# Side-chain preferences of a nanobody against a bacterial nucleotidyltransferase domain

The target is a bacterial polymerase beta nucleotidyltransferase domain-containing protein, possibly a single domain of it: MDIGLSLKQLNRIIEALEQFENIKKAIVFGSRAKGNHKNGSDIDIAVIAEELDFRKICQIGSRLDDLDLPYKVDIVDYNAISNKELKEHIDRVGISLFTRIDTKI

The starting binder is a nanobody: QVQLQESGGGLVQAGGSLRLSCAASGQTDLINDMGWFRQAPGKEREFVALIYFASGRTYYADSVQGRFTISRDNAETTVYLQMNSLKPEDTAVYYCAAILILQPVSSGDDDYWGQGTQVTVSS

Predicted structure:
Amino acid sequence: MDIGLSLKQLNRIIEALEQFENIKKAIVFGSRAKGNHKNGSDIDIAVIAEELDFRKICQIGSRLDDLDLPYKVDIVDYNAISNKELKEHIDRVGISLFTRIDTKI
Amino acid sequence: QVQLQESGGGLVQAGGSLRLSCAASGQTDLINDMGWFRQAPGKEREFVALIYFASGRTYYADSVQGRFTISRDNAETTVYLQMNSLKPEDTAVYYCAAILILQPVSSGDDDYWGQGTQVTVSS
Repeated sequence: MDIGLSLKQLNRIIEALEQFENIKKAIVFGSRAKGNHKNGSDIDIAVIAEELDFRKICQIGSRLDDLDLPYKVDIVDYNAISNKELKEHIDRVGISLFTRIDTKI
Repeated sequence: QVQLQESGGGLVQAGGSLRLSCAASGQTDLINDMGWFRQAPGKEREFVALIYFASGRTYYADSVQGRFTISRDNAETTVYLQMNSLKPEDTAVYYCAAILILQPVSSGDDDYWGQGTQVTVSS
């Protein structure tokens, strides 16, 4: 599975997201999940989390911006998505970055 | 895909120690974290311990905190659970689990499980 990131870049993203204990799962979607991204394309990530609000989404985005990757990382709250086509896209072509193992009971 | 193989279970008296091992093979470079769960007869499977591969951070269930230690061999994809001061209530089948990155959501879960190893703590 190739989303156009090195494993080192992926680990930096994952390590940053794991610091937010309320994030249970992170999913790449959009062009990078479909394999038709351009060089420099944004990275679209849907997060599944407990008790997300706008402030927390901004905090997550800011932490990812601090990684200084050559791409913009866009975060959406999966459970707040009202557009059925977007949810179906994520479910169909999404690529899981991580799931917290302690949610696998 | 990964395959997980547990070893090190057995019978031990209360107050004793055991060390469980979980060796991973396959796409081990995709492993994000590994952990241990346990299931006693008639009970639901419960979380025991985990280690994140990227950060090295560890987490434990309250019931084992201070008695169990999860660790990883830096050179191998093998995770250990050192279990000290064992109690009869620690008796269970212990399962190793791993979460992989870069898994298609459509193909199902991103978690992989071993077959389990029995730990029996006699009083």

The site includes a helix bearing target Leu10, Ile14 and Glu18, a strand running from Ile95 to Thr99, and the tail beyond it. The binder's CDR2 meets the helix, its CDR3 pairs with the strand through backbone hydrogen bonds, and its framework rests against the tail. Each chain is numbered sequentially, without an antibody numbering scheme.

All structures and binding effects here are computed predictions, not experimental measurements. Each variant adds one mutation to the current lead, initially the starting binder, and is compared with it.

## 1. Arginine 57 to lysine

Binder Arg57, in CDR2, only grazes target Glu18, Gln19 and Glu21. The lysine variant shows essentially no change in predicted affinity, and the current lead stands. Lysine keeps the charge and brushes only target Gln19, suggesting that these marginal contacts contribute little.

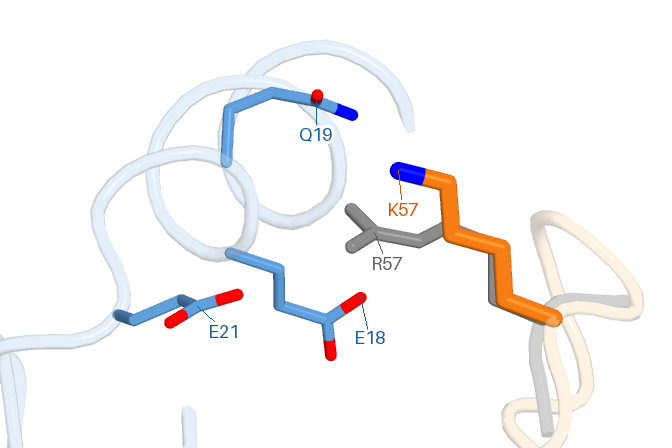
Arginine 57 (old side chain, gray) to lysine (new, orange), with target Glu18, Gln19 and Glu21 in blue. In every panel, a dashed line is a polar contact in that particular model; some don't hold up in repeat predictions, and the text doesn't count them.

## 2. Leucine 102 to lysine

Binder Leu102, in CDR3, packs against target Ile3, Leu10 and Ile95, and forms a backbone hydrogen bond with Ser96. If it becomes lysine, predicted binding goes down, and the mutation is dropped. No reliable pose emerges, plausibly because this hydrophobic patch offers nothing to compensate a charge.

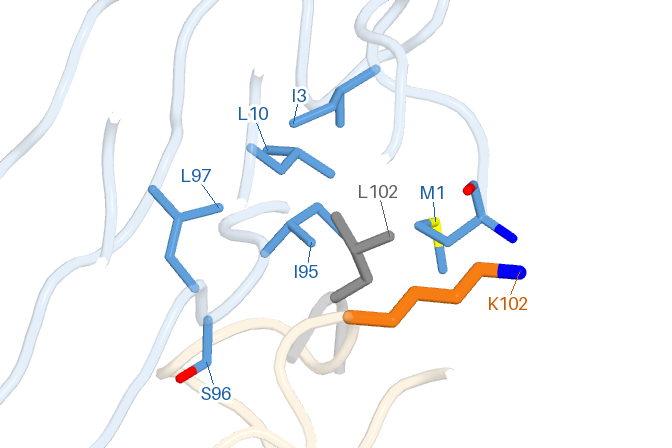
Leucine 102 to lysine, laid onto the earlier pose, near target Ile3, Leu10, Ile95 and Ser96.

## 3. Leucine 102 to isoleucine

Isoleucine is an isomer of the binder leucine that fills this patch around target Leu10. The modelled interaction suffers with this mutation, so leucine stays. The pose is again uncertain. Hydrophobicity alone seems insufficient: isoleucine branches closer to the backbone and may fit the patch less well.

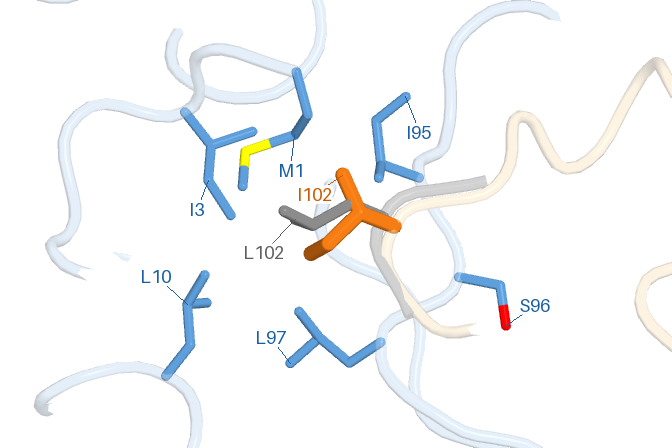
Leucine 102 to isoleucine, with target Ile3, Leu10, Ile95 and Ser96.

## 4. Serine 106 to tryptophan

Binder Ser106, in CDR3, makes only glancing contact with target Asp91 and Arg92. Should the binder carry tryptophan here, its affinity is expected to rise, and this variant becomes the current lead.

Trp106 packs against target Lys25, Ile48, Tyr78 and Asp91, and hydrogen bonds to Asp91. Binder Ile101 also picks up target Leu10. The indole probably suits this mixed surface by covering nonpolar atoms beyond serine's reach while supplying a hydrogen bond donor.

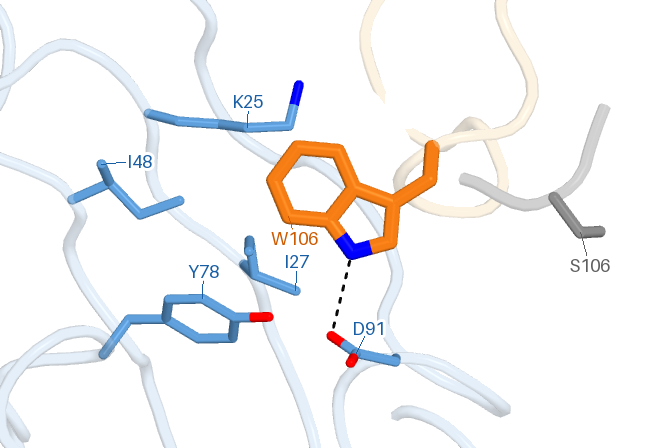
Serine 106 to tryptophan, with the old binder laid onto the new pose, beside target Lys25, Ile48, Tyr78 and Asp91.

## 5. Isoleucine 99 to tyrosine

Binder Ile99, early in CDR3, lies against target Thr99 and Ile101. Tyrosine is modelled in its place and appears to impair binding, so it is set aside. The variant cannot be placed with confidence; the longer, rigid ring may crowd the end of the target strand.

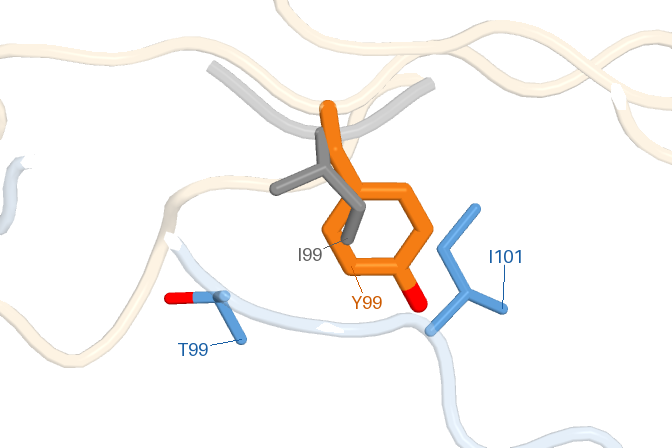
Isoleucine 99 to tyrosine, with target Thr99 and Ile101.

## 6. Tyrosine 52 to tryptophan

Binder Tyr52, in CDR2, rests on target Glu18 and hydrogen bonds to Arg100. The tryptophan variant has about the same computed affinity and is not adopted.

Trp52 contacts target Ile14, Glu18, Phe98 and Arg100, but lacks the hydrogen bond. Elsewhere, binder Tyr59 gains a hydrogen bond to target Glu18, while binder Ile101 leaves target Leu10. These gains and losses may simply cancel.

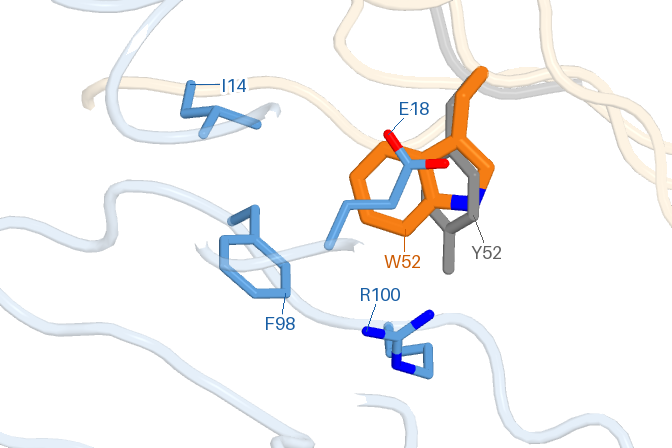
Tyrosine 52 to tryptophan, with target Ile14, Glu18, Phe98 and Arg100.

## 7. Tryptophan 106 to aspartate

Binder Trp106 covers target Lys25, Ile48 and Tyr78 and hydrogen bonds to Asp91. If it becomes aspartate, predicted binding falls sharply, and tryptophan is retained. No dependable pose is found. Aspartate removes the broad ring and would bring a negative charge near target Asp91, both likely penalties.

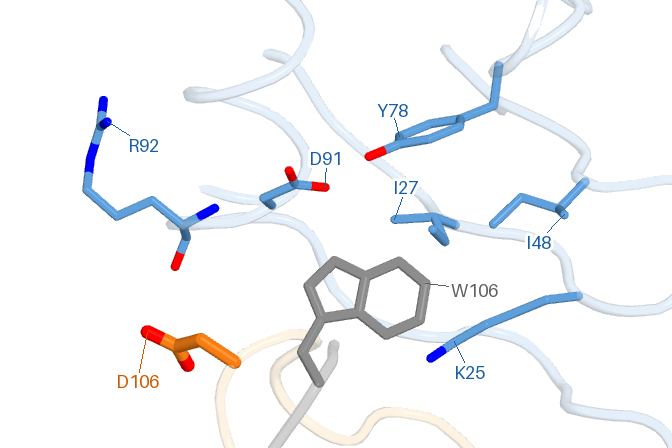
Tryptophan 106 to aspartate, with target Lys25, Ile48, Tyr78 and Asp91.

## 8. Aspartate 111 to phenylalanine

Binder Asp111, late in CDR3, has no persistent contact with the target. With phenylalanine here, the modelled interaction benefits greatly, and the variant becomes the current lead.

Phe111 merely brushes target Ile101. Binder Asn32 gains target Ile14, while binder Ile99 loses target Thr99 and binder Ile101 loses target Leu10. These contacts do not explain so large an effect. Removing the charge or adding a ring may help CDR3 settle, but this is conjecture.

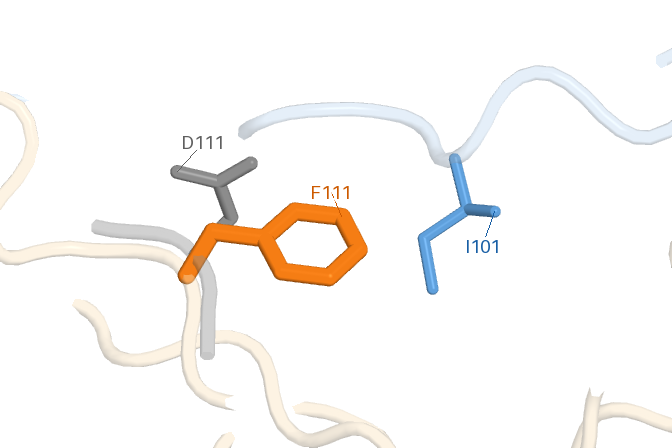
Aspartate 111 to phenylalanine, with target Ile101.

## 9. Glutamine 103 to threonine

Binder Gln103, in CDR3, pairs with target Ser96 through its backbone. Should the binder carry threonine here, its affinity is expected to fall, so glutamine remains.

The backbone bond survives, but neighboring contacts shift. Binder Ile101 gains target Leu97, binder Val105 trades target Asp91 for Ser96, and binder Trp106 loses target Lys25 and Ile48. Threonine's branching may reshape the loop enough to unseat the tryptophan.

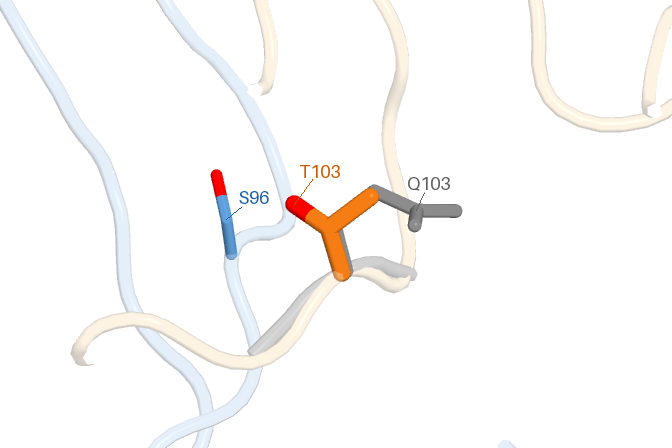
Glutamine 103 to threonine, with target Ser96.

## 10. Asparagine 32 to glutamine

Binder Asn32, in CDR1, sits against target Ile14. Glutamine, one methylene longer, appears to enhance binding in the model, and this variant becomes the current lead.

Gln32 packs against target Phe98 and hydrogen bonds to the backbone of Thr99. Binder Phe111 now settles onto target Ile101, which binder Ile99 releases. The extra length probably lets the amide reach a backbone partner that asparagine cannot.

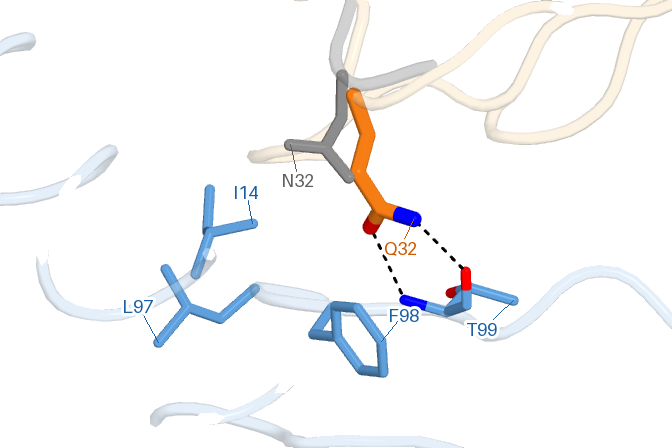
Asparagine 32 to glutamine, with target Ile14, Phe98 and Thr99.

## 11. Valine 105 to aspartate

Binder Val105, in CDR3, nestles against target Lys25, Ile27, Asp91 and Gly94, forming a backbone hydrogen bond with Gly94. The aspartate variant shows a large loss in predicted affinity and is discarded. It yields no credible pose. Burying a carboxylate beside target Ile27 and Asp91 likely costs more than any attraction to Lys25 repays.

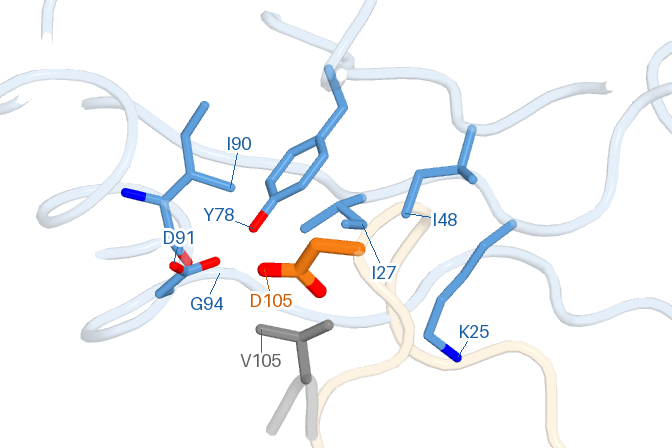
Valine 105 to aspartate, laid onto the earlier pose, near target Lys25, Ile27, Asp91 and Gly94.

## 12. Aspartate 110 to asparagine

Binder Asp110, in CDR3, forms a salt bridge with target Lys25 and a hydrogen bond to Thr99. If it becomes asparagine, predicted binding stays roughly level, and the current lead is unchanged.

The neutral amide keeps the hydrogen bond without the salt bridge, so the charge seems dispensable. Elsewhere, binder Ile99 regains target Ile101 and binder Phe37 loses target Ile105.

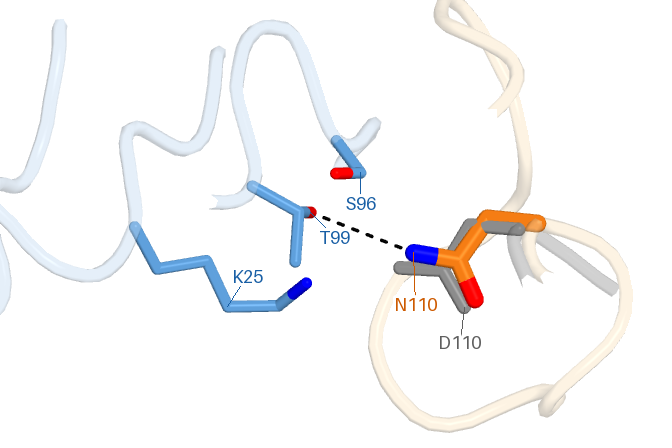
Aspartate 110 to asparagine, with target Lys25, Ser96 and Thr99.

## 13. Glutamine 32 to tyrosine

Binder Gln32 touches target Phe98 and hydrogen bonds to the Thr99 backbone. With tyrosine here, the modelled interaction suffers severely, so glutamine is kept.

Tyr32 packs against target Ile14 and Phe98 but lacks the hydrogen bond. Binder Ala54 loses target Asn11, while binder Ile99 regains target Ile101. Asparagine also lacks that bond, so the steep drop may additionally reflect the ring's bulk.

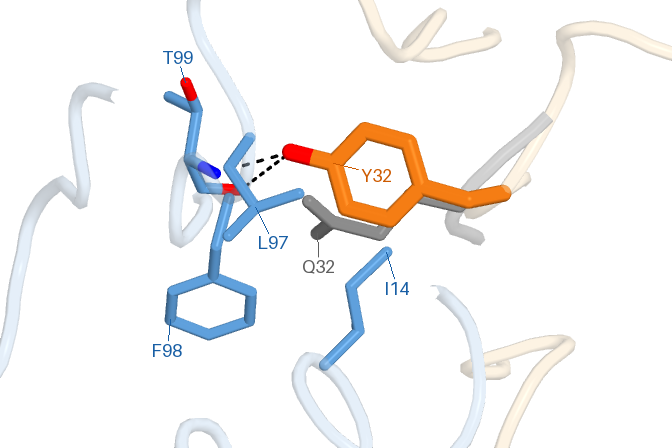
Glutamine 32 to tyrosine, with target Ile14, Phe98 and Thr99.

## 14. Phenylalanine 111 to tryptophan

Binder Phe111 rests on target Ile101. Should the binder carry tryptophan instead, its affinity is expected to hold about steady, and phenylalanine stays.

Trp111 keeps the same partner. Binder Asp29 gains target Leu7, binder Ile99 regains target Ile101, and binder Ala54 loses target Asn11. The position apparently accommodates a larger ring without rewarding it.

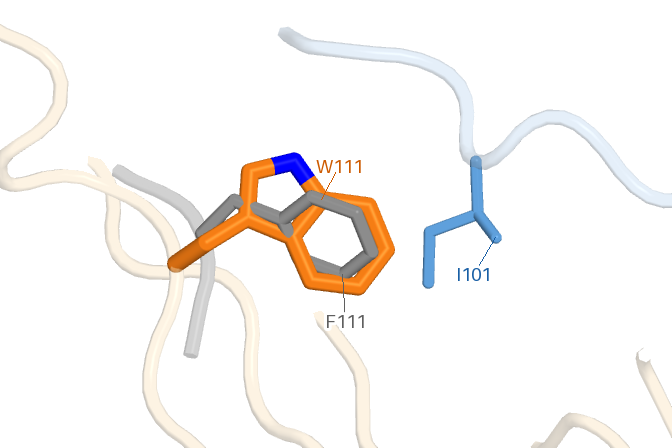
Phenylalanine 111 to tryptophan, with target Ile101.

## 15. Phenylalanine 111 to tyrosine

Tyrosine adds a hydroxyl to the binder ring that lies on target Ile101. In the model this appears to leave binding largely unaffected, and the current lead stands.

Tyr111 packs against target Thr99 instead, while binder Ile99 contacts target Ile101. All three aromatics fare similarly, suggesting that an uncharged ring matters more than its exact partner.

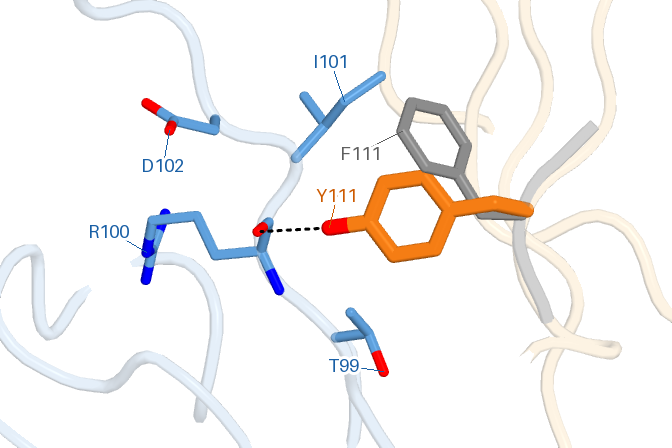
Phenylalanine 111 to tyrosine, with target Thr99, Arg100, Ile101 and Asp102.

## 16. Valine 105 to tyrosine

Binder Val105 occupies the space bounded by target Lys25, Ile27, Asp91 and Gly94. The tyrosine variant shows a loss in computed affinity and is not carried forward.

Tyr105 keeps those partners and the backbone bond to target Gly94, but binder Trp106 loses target Lys25 and Ile48. At target Ile101, binder Leu50 loses contact and binder Ile99 gains it. The ring probably crowds the neighboring tryptophan; together with the aspartate result, this suggests a need for something both compact and nonpolar.

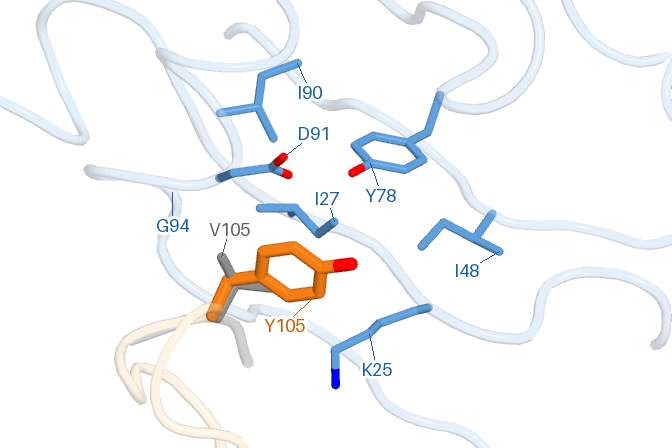
Valine 105 to tyrosine, with target Lys25, Ile27, Ile48, Asp91 and Gly94.

## 17. Arginine 57 to phenylalanine

Binder Arg57 skims target Glu18 and Gln19 in the current lead. If it becomes phenylalanine, predicted binding is about the same, so arginine remains. Phe57 finds no lasting partner, though binder Ile99 regains target Ile101. As with lysine, the result suggests a peripheral position.

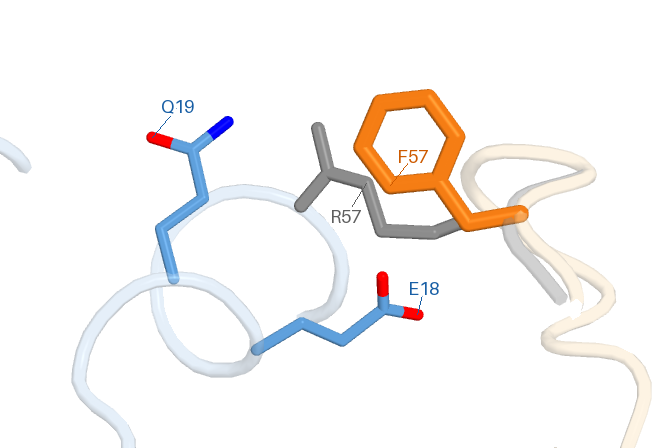
Arginine 57 to phenylalanine, with target Glu18 and Gln19.

## The final design and what the target favors

The best design combines serine 106 to tryptophan, aspartate 111 to phenylalanine and asparagine 32 to glutamine. It is predicted to bind far better than the starting nanobody, with a confidently modelled interface.

Its sequence is: QVQLQESGGGLVQAGGSLRLSCAASGQTDLIQDMGWFRQAPGKEREFVALIYFASGRTYYADSVQGRFTISRDNAETTVYLQMNSLKPEDTAVYYCAAILILQPVWSGDDFYWGQGTQVTVSS

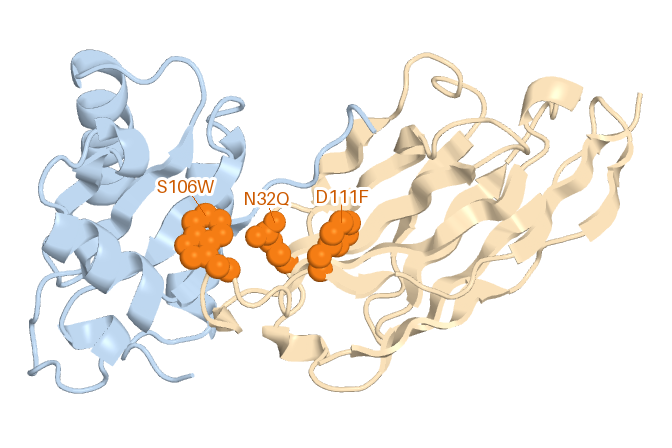
The final complex, with the target in pale blue, the binder in pale orange and side chains that differ from the start as orange spheres.

The predictions favor a CDR3 that pairs with the backbone of target Ser96 and Gly94 and anchors itself with well-fitted side chains. On the binder, that means leucine at 102 for the patch around target Leu10, compact valine at 105 against target Ile27, and tryptophan at 106 spanning target Ile48, Tyr78 and Asp91. They also favor glutamine at binder position 32, reaching the target Thr99 backbone, and an aromatic at 111. Binder Phe37, Phe47 and Leu50 support the target's tail, although they are untested here.

Binder position 57 appears permissive, 52 accepts tyrosine or tryptophan, and 110 accepts aspartate or asparagine. The predictions argue against the charged residues tried at binder positions 102, 105 and 106, against aspartate at 111, against tyrosine's bulk at 32, 99 and 105, and against branching near the backbone at 102 and 103.